# Mutating a nanobody against an ABM domain-containing protein

The target was an ABM domain-containing protein from Actinomycetota: MFCVISQWTATEDLSDELEATVQNAFVPGIMALGAVSVHFVETDERSMQVVTVYPDEETANVAREKQEAIRAQAVDQMPVQYVGEVRGRVFANG

The starting nanobody, numbered sequentially along its chain: QVQLVESGGGLVQAEGSLRLSCLVSGDIDDIFFMGWYRQAPGKQREFVARIFSNDYIQYADSVRGRFTISKDNSKKTLYLQMGSLQPEDTAVYYCRLWADGDYWGQGTQVTVSS

This is the structural model for those sequences.
Amino acid sequence: MFCVISQWTATEDLSDELEATVQNAFVPGIMALGAVSVHFVETDERSMQVVTVYPDEETANVAREKQEAIRAQAVDQMPVQYVGEVRGRVFANG
Amino acid sequence: QVQLVESGGGLVQAEGSLRLSCLVSGDIDDIFFMGWYRQAPGKQREFVARIFSNDYIQYADSVRGRFTISKDNSKKTLYLQMGSLQPEDTAVYYCRLWADGDYWGQGTQVTVSS
């Protein structure tokens, strides 16, 4: 398994509309890239991480351009800003 | 090549209705969303409505309750049913499709007279 973790900030408080957009549009869009799971995690006031788990690094690499393009759509459609990402092998999981 | 062609624009009286169509030609896979945007003279292009591949729909607040977006996958066509039109709705309306690329139509003029 291979994980992509991105960091985000919000320019406004998280609204019900933003949560609905993420749940109903962006989660399915990322899952369609071949992810095993994706989690949008509020880590602090107006700070969020997106944890995307792929079955392997090859799947994550094939998905990379489209995932980055989907991030640009998130910035266009919601009051959020992309900070950066880290990528790594999942060496232990439950 | 993917092309988007809008139709259905025109001149209409306030409180009237119009239906815009956007025909998608060419082969395209993995559509994330399709939508309508508009640009009034001297203003920036703004979001009107979008529909995602799983049929989730969003509207700008200014059109919610008055406009309805829909699609017909068999005809490869996106629609915008516009009701209760006001002069503020006057703009060039653009179809957008986002998938393996970002595609825009050339636009159709909608003019709402008072």

All structures and effects on binding described here came from computational prediction, not from laboratory measurement.

## 1. F33->G

F33->G was expected to hurt badly. In the starting design, this CDR1 phenylalanine rested against the target's Q73. With glycine, no reliable binding pose emerged, perhaps because the ring supported both that contact and the shape of the loop.

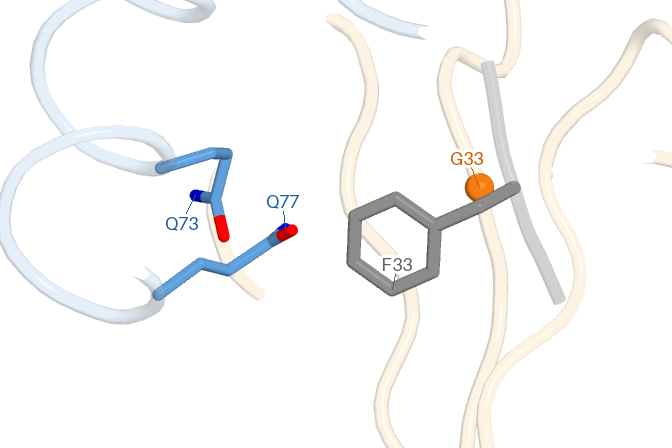
F33->G near target Q73 and Q77, with the old side chain in gray, the new in orange and target residues in blue. Each close-up shows one of several predicted models, with close polar atoms joined by dashes; only those that persist from model to model count as bonds in the text.

## 2. Q58->N/W98->F

Predicted affinity increased with Q58->N/W98->F, and this mutant became the parent sequence. In CDR2, the shorter N58 preserved the hydrogen bond to target T21. In CDR3, F98 kept tryptophan's contacts with target A69 and Q73 but gave up I70.

The binder's F52 and Y56 also reached T21, suggesting a closer fit, although its D61 came near the target's similarly charged E17. Neither mutation could be credited individually.

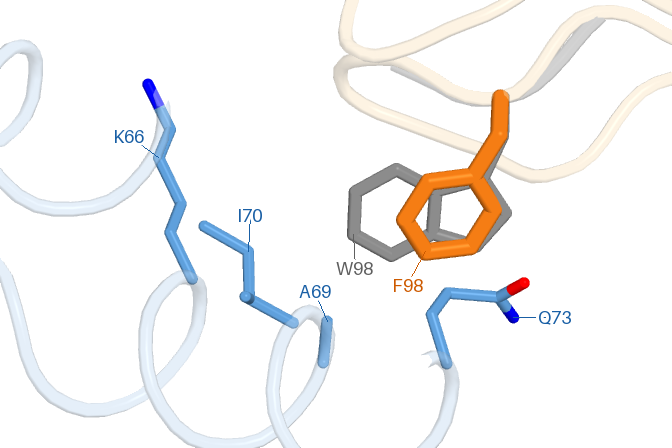
W98->F beside target K66, A69, I70 and Q73.

## 3. F32->R

F32->R caused a steep fall in predicted affinity. The CDR1 ring had lain on target A25, F26, G29 and I70, and arginine left the complex without a dependable pose. This nonpolar patch probably offered nothing to offset burying a charge.

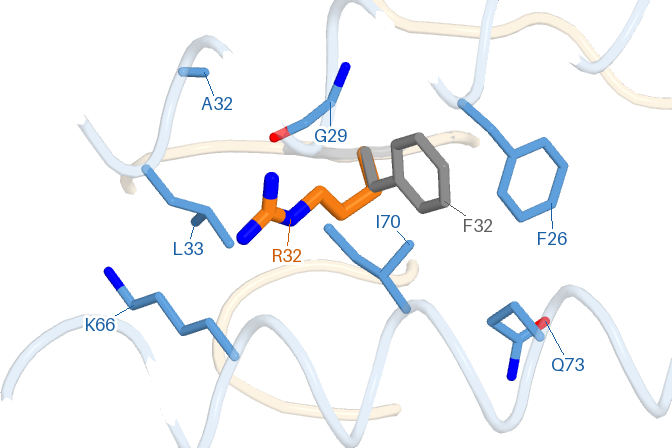
F32->R overlaid on the parent's pose, near target F26, G29 and I70.

## 4. F98->L

Predicted affinity decreased sharply with F98->L. Phenylalanine had covered target A69 and Q73, whereas the leucine mutant could not be placed with confidence. Both residues are hydrophobic, so the flat aromatic face may have been what mattered.

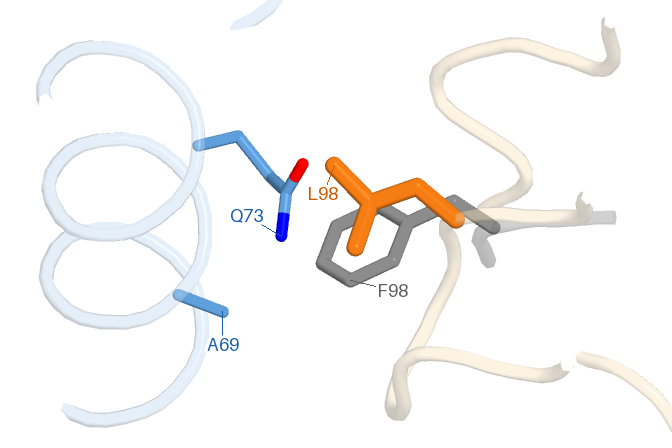
F98->L next to target A69 and Q73.

## 5. F52->I

F52->I was expected to do considerable harm. F52, in CDR2, had nestled against target T21, A25 and F26, and the mutant had no convincing pose. Isoleucine branches close to the backbone and probably could not match the ring's reach.

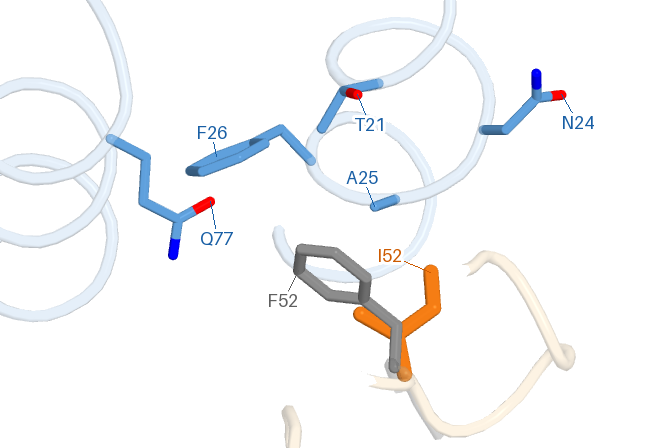
F52->I superimposed on the parent's pose, with target T21, A25 and F26.

## 6. Y56->R

With Y56->R, predicted affinity dropped a long way. The CDR2 tyrosine had stretched across target A20, T21 and N24, but the arginine mutant's placement was uncertain. A flexible, charged chain was likely a poor cover for this uncharged stretch of helix.

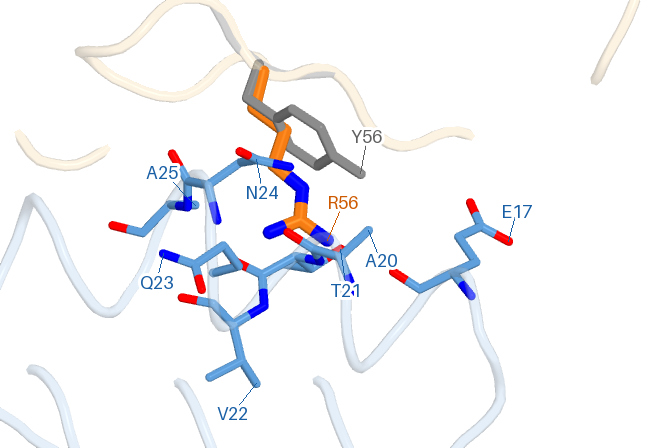
Y56->R laid onto the parent's pose, along target A20, T21 and N24.

## 7. F32->L/R96->N

The pair F32->L/R96->N was expected to hurt severely, and it yielded no trustworthy pose. It removed both the ring on the target's nonpolar patch and a CDR3 salt bridge to target D76. Either loss could have been responsible.

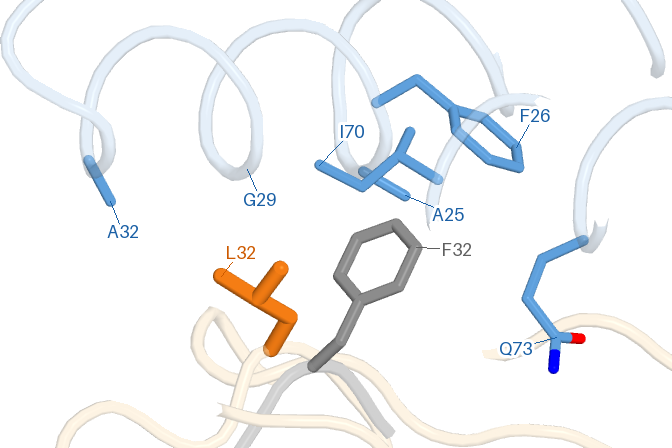
F32->L among target A25, F26, G29 and I70.

## 8. N54->S

N54->S was expected to help, and it was carried forward. Like asparagine, serine at this CDR2 position hydrogen-bonded to the backbone of target N24. It also touched target P28, while the binder's Y56 gained contact with A25. The smaller side chain may have let the loop sit closer without sacrificing the bond.

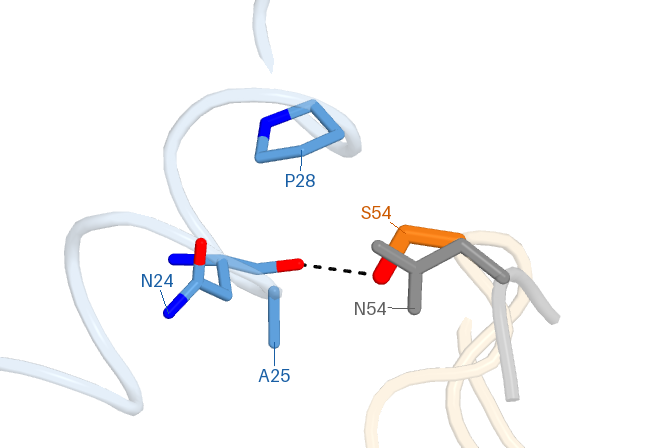
N54->S beside target N24, A25 and P28.

## 9. D30->W

Predicted affinity rose with D30->W, which joined the parent sequence. The CDR1 aspartate had touched target K66 and formed a salt bridge with it. Tryptophan spread over target L33, K66 and I70, while the binder's D100 took up a salt bridge to K66. The gain plausibly came from covering more hydrophobic surface while the lysine still had a charged partner.

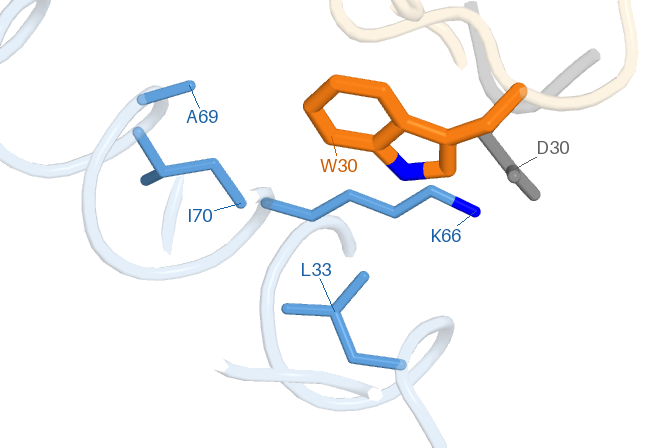
D30->W against target L33, K66 and I70.

## 10. S54->Y

S54->Y lowered predicted affinity, so serine stayed. Tyrosine maintained contact with target P28 but lost the hydrogen bond to the N24 backbone. Its hydroxyl, at the far end of a ring, was probably too distant to do what serine and asparagine had done.

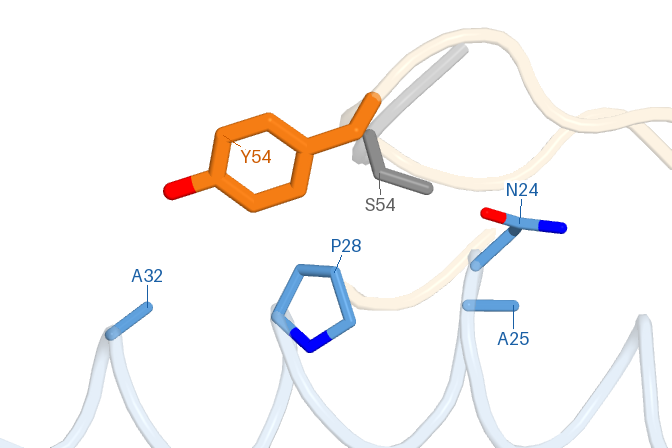
S54->Y near target N24 and P28.

## 11. R96->G/F98->S

A large decrease in predicted affinity followed R96->G/F98->S. By now R96 only grazed target Q73 and D76, and glycine made no lasting contact. S98 hydrogen-bonded to Q73 in place of the ring's packing on A69 and Q73.

The binder's W30 and F32 picked up target A69 and A25, respectively, but the salt bridge from its D100 to K66 disappeared. Losing the ring was a plausible cause, given F98->L, though glycine might also have loosened CDR3.

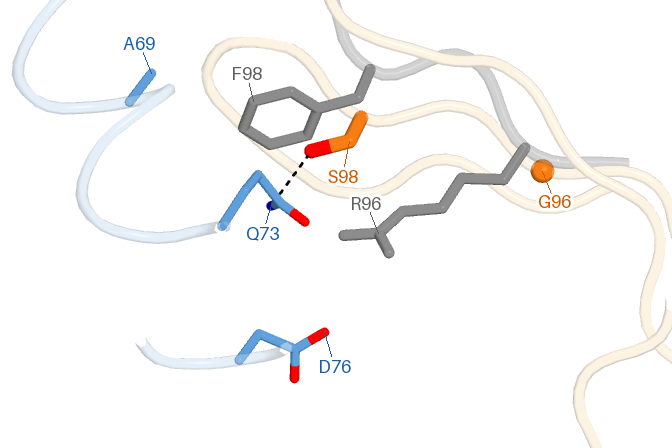
R96->G/F98->S facing target A69, Q73 and D76.

## 12. F32->H/Y56->R

F32->H/Y56->R was expected to be very damaging. In the parent sequence, F32 met target F26, G29, I70 and Q73, while Y56 covered A20, T21, N24 and A25. The mutant produced no credible pose. Since Y56->R had already done that alone, little could be learned about histidine.

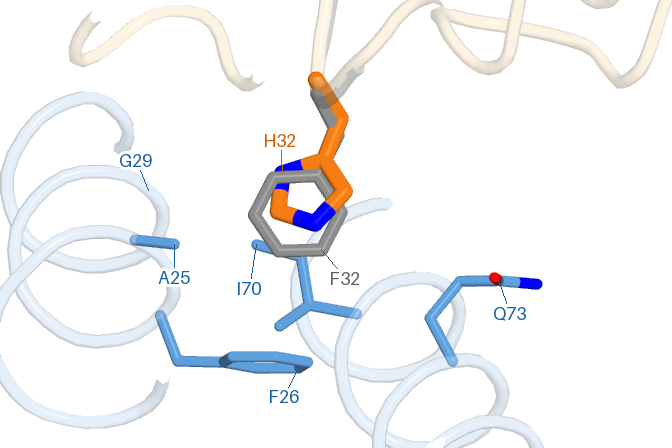
F32->H mapped onto the parent's pose, near target F26, G29, I70 and Q73.

## 13. F52->I

Tried again in the updated parent sequence, F52->I once more cut predicted affinity drastically. Without the ring against target T21, A25 and F26, the pose was again unreliable. The mutations adopted at binder positions 30 and 54 had not made up for its absence.

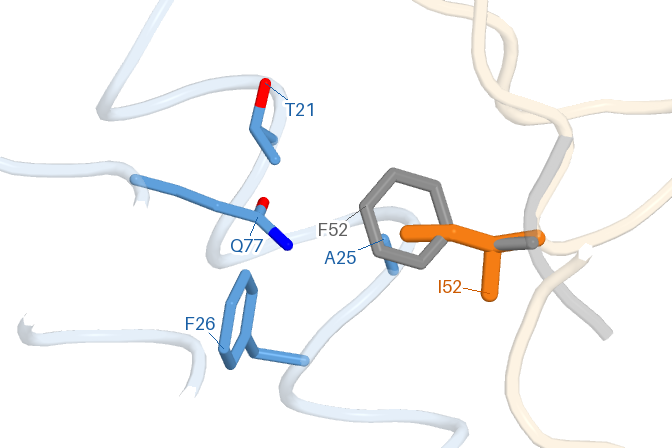
F52->I overlaid on the updated parent's pose, beside target T21, A25 and F26.

## 14. F32->I/R96->F

Predicted affinity fell heavily with F32->I/R96->F. I32 held on to target F26, G29 and I70 and traded Q73 for A25, while F96 found no stable contact to replace arginine's marginal ones.

The whole binder shifted. Its W30 left target L33, K66 and I70 to lie on P28 and hydrogen-bond to the A25 backbone, and its D29 met target A32. Displacing W30 may have been costly, but the shift could not be pinned on either mutation.

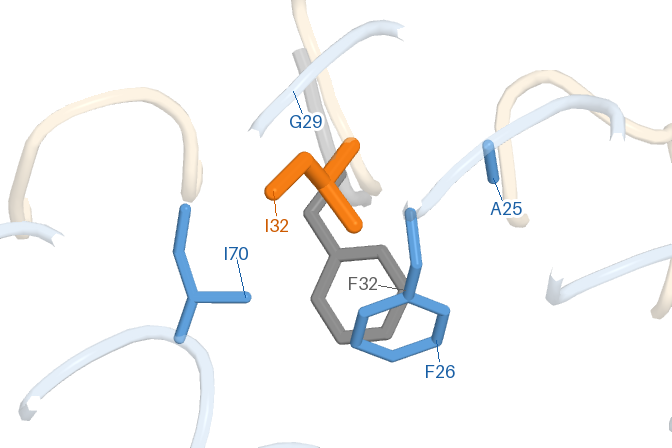
F32->I with the old binder laid onto the new pose, near target A25, F26, G29 and I70.

## 15. F33->K

F33->K was expected to hurt greatly. Phenylalanine had leaned on target Q73, whereas lysine merely brushed T21. The binder also lost W30's contact with target L33, R50's hydrogen bond to Q77 and F98's contact with A69. Together with the glycine mutant, this suggested that the ring helped position its neighbors.

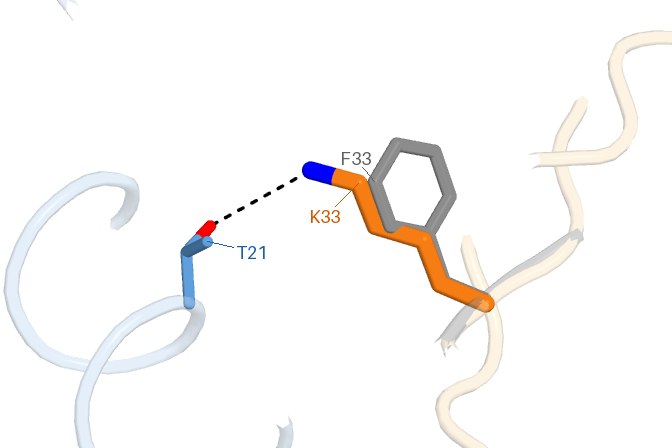
F33->K near target T21, with the old binder laid onto the new pose.

## 16. S54->L/Y56->L

S54->L/Y56->L brought a major loss of predicted affinity and no well-defined pose. Leucine's side chain could not supply S54's hydrogen bond to the target's N24 backbone, and it offered less surface than Y56 had spread from A20 to A25. Both changes may have contributed.

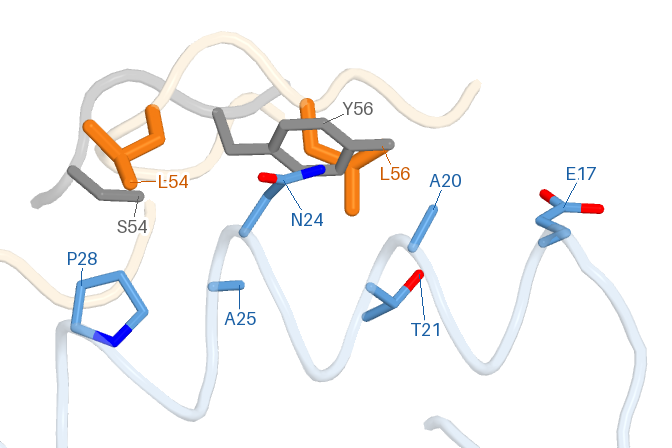
S54->L/Y56->L along target A20, T21, N24, A25 and P28.

## 17. W30->H

Predicted affinity decreased with W30->H, so tryptophan was retained. Histidine touched target K66 and hydrogen-bonded to it but no longer reached L33 or I70, and the binder's F32 lost contact with Q73. As with the original aspartate, a polar link to the lysine seemed to be worth less than broad hydrophobic coverage.

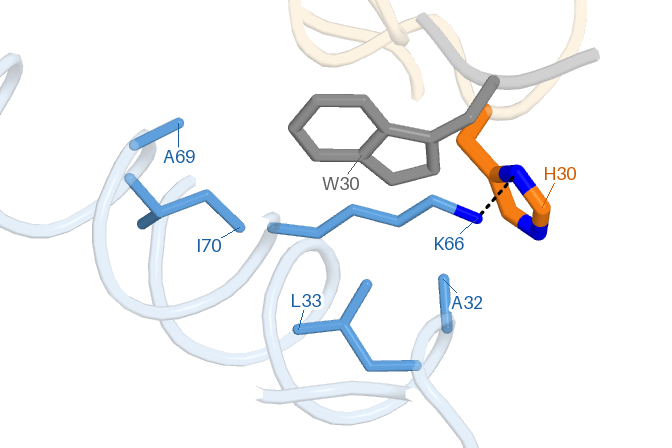
W30->H beside target L33, K66 and I70.

## What this target wants from a binder

The best design carried D30->W/N54->S/Q58->N/W98->F, and its predicted affinity was far higher than that of the starting nanobody.

Its sequence was: QVQLVESGGGLVQAEGSLRLSCLVSGDIDWIFFMGWYRQAPGKQREFVARIFSSDYINYADSVRGRFTISKDNSKKTLYLQMGSLQPEDTAVYYCRLFADGDYWGQGTQVTVSS

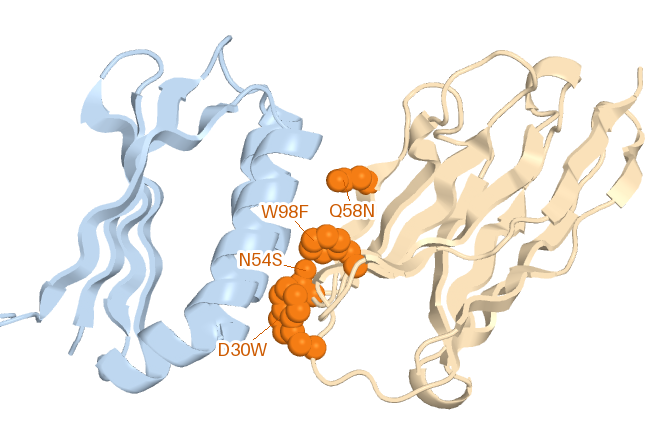
The final complex, with the target in pale blue, the binder in pale orange and side chains that differ from the start as orange spheres.

The predictions favored aromatic side chains lying across the target's helices. In CDR1, that meant a large hydrophobic W30 over target L33, K66 and I70, F32 on the patch around F26, G29 and I70, and F33 against Q73. In CDR2, F52 and Y56 covered the target surface from A20 to F26, and in CDR3, F98 rested on A69 and Q73.

Around these rings, the predictions favored short polar residues, with S54 bonding to the target's N24 backbone and N58 to T21, although N58 was never tested alone. The binder's R50 hydrogen-bonded to target Q77, and its R64 and D100 formed salt bridges with E17 and K66, but these positions were not varied. R96 was only changed alongside other residues, leaving its importance unsettled.

The changes to avoid, according to the predictions, were positive charges at binder positions 32, 33 and 56, glycine at 33, a bulky ring at 54 and a smaller polar residue at 30. Even hydrophobic replacements, isoleucine at 52 and leucine at 98, were expected to hurt badly, suggesting that this surface wanted the shape of a ring as well as its nonpolar character.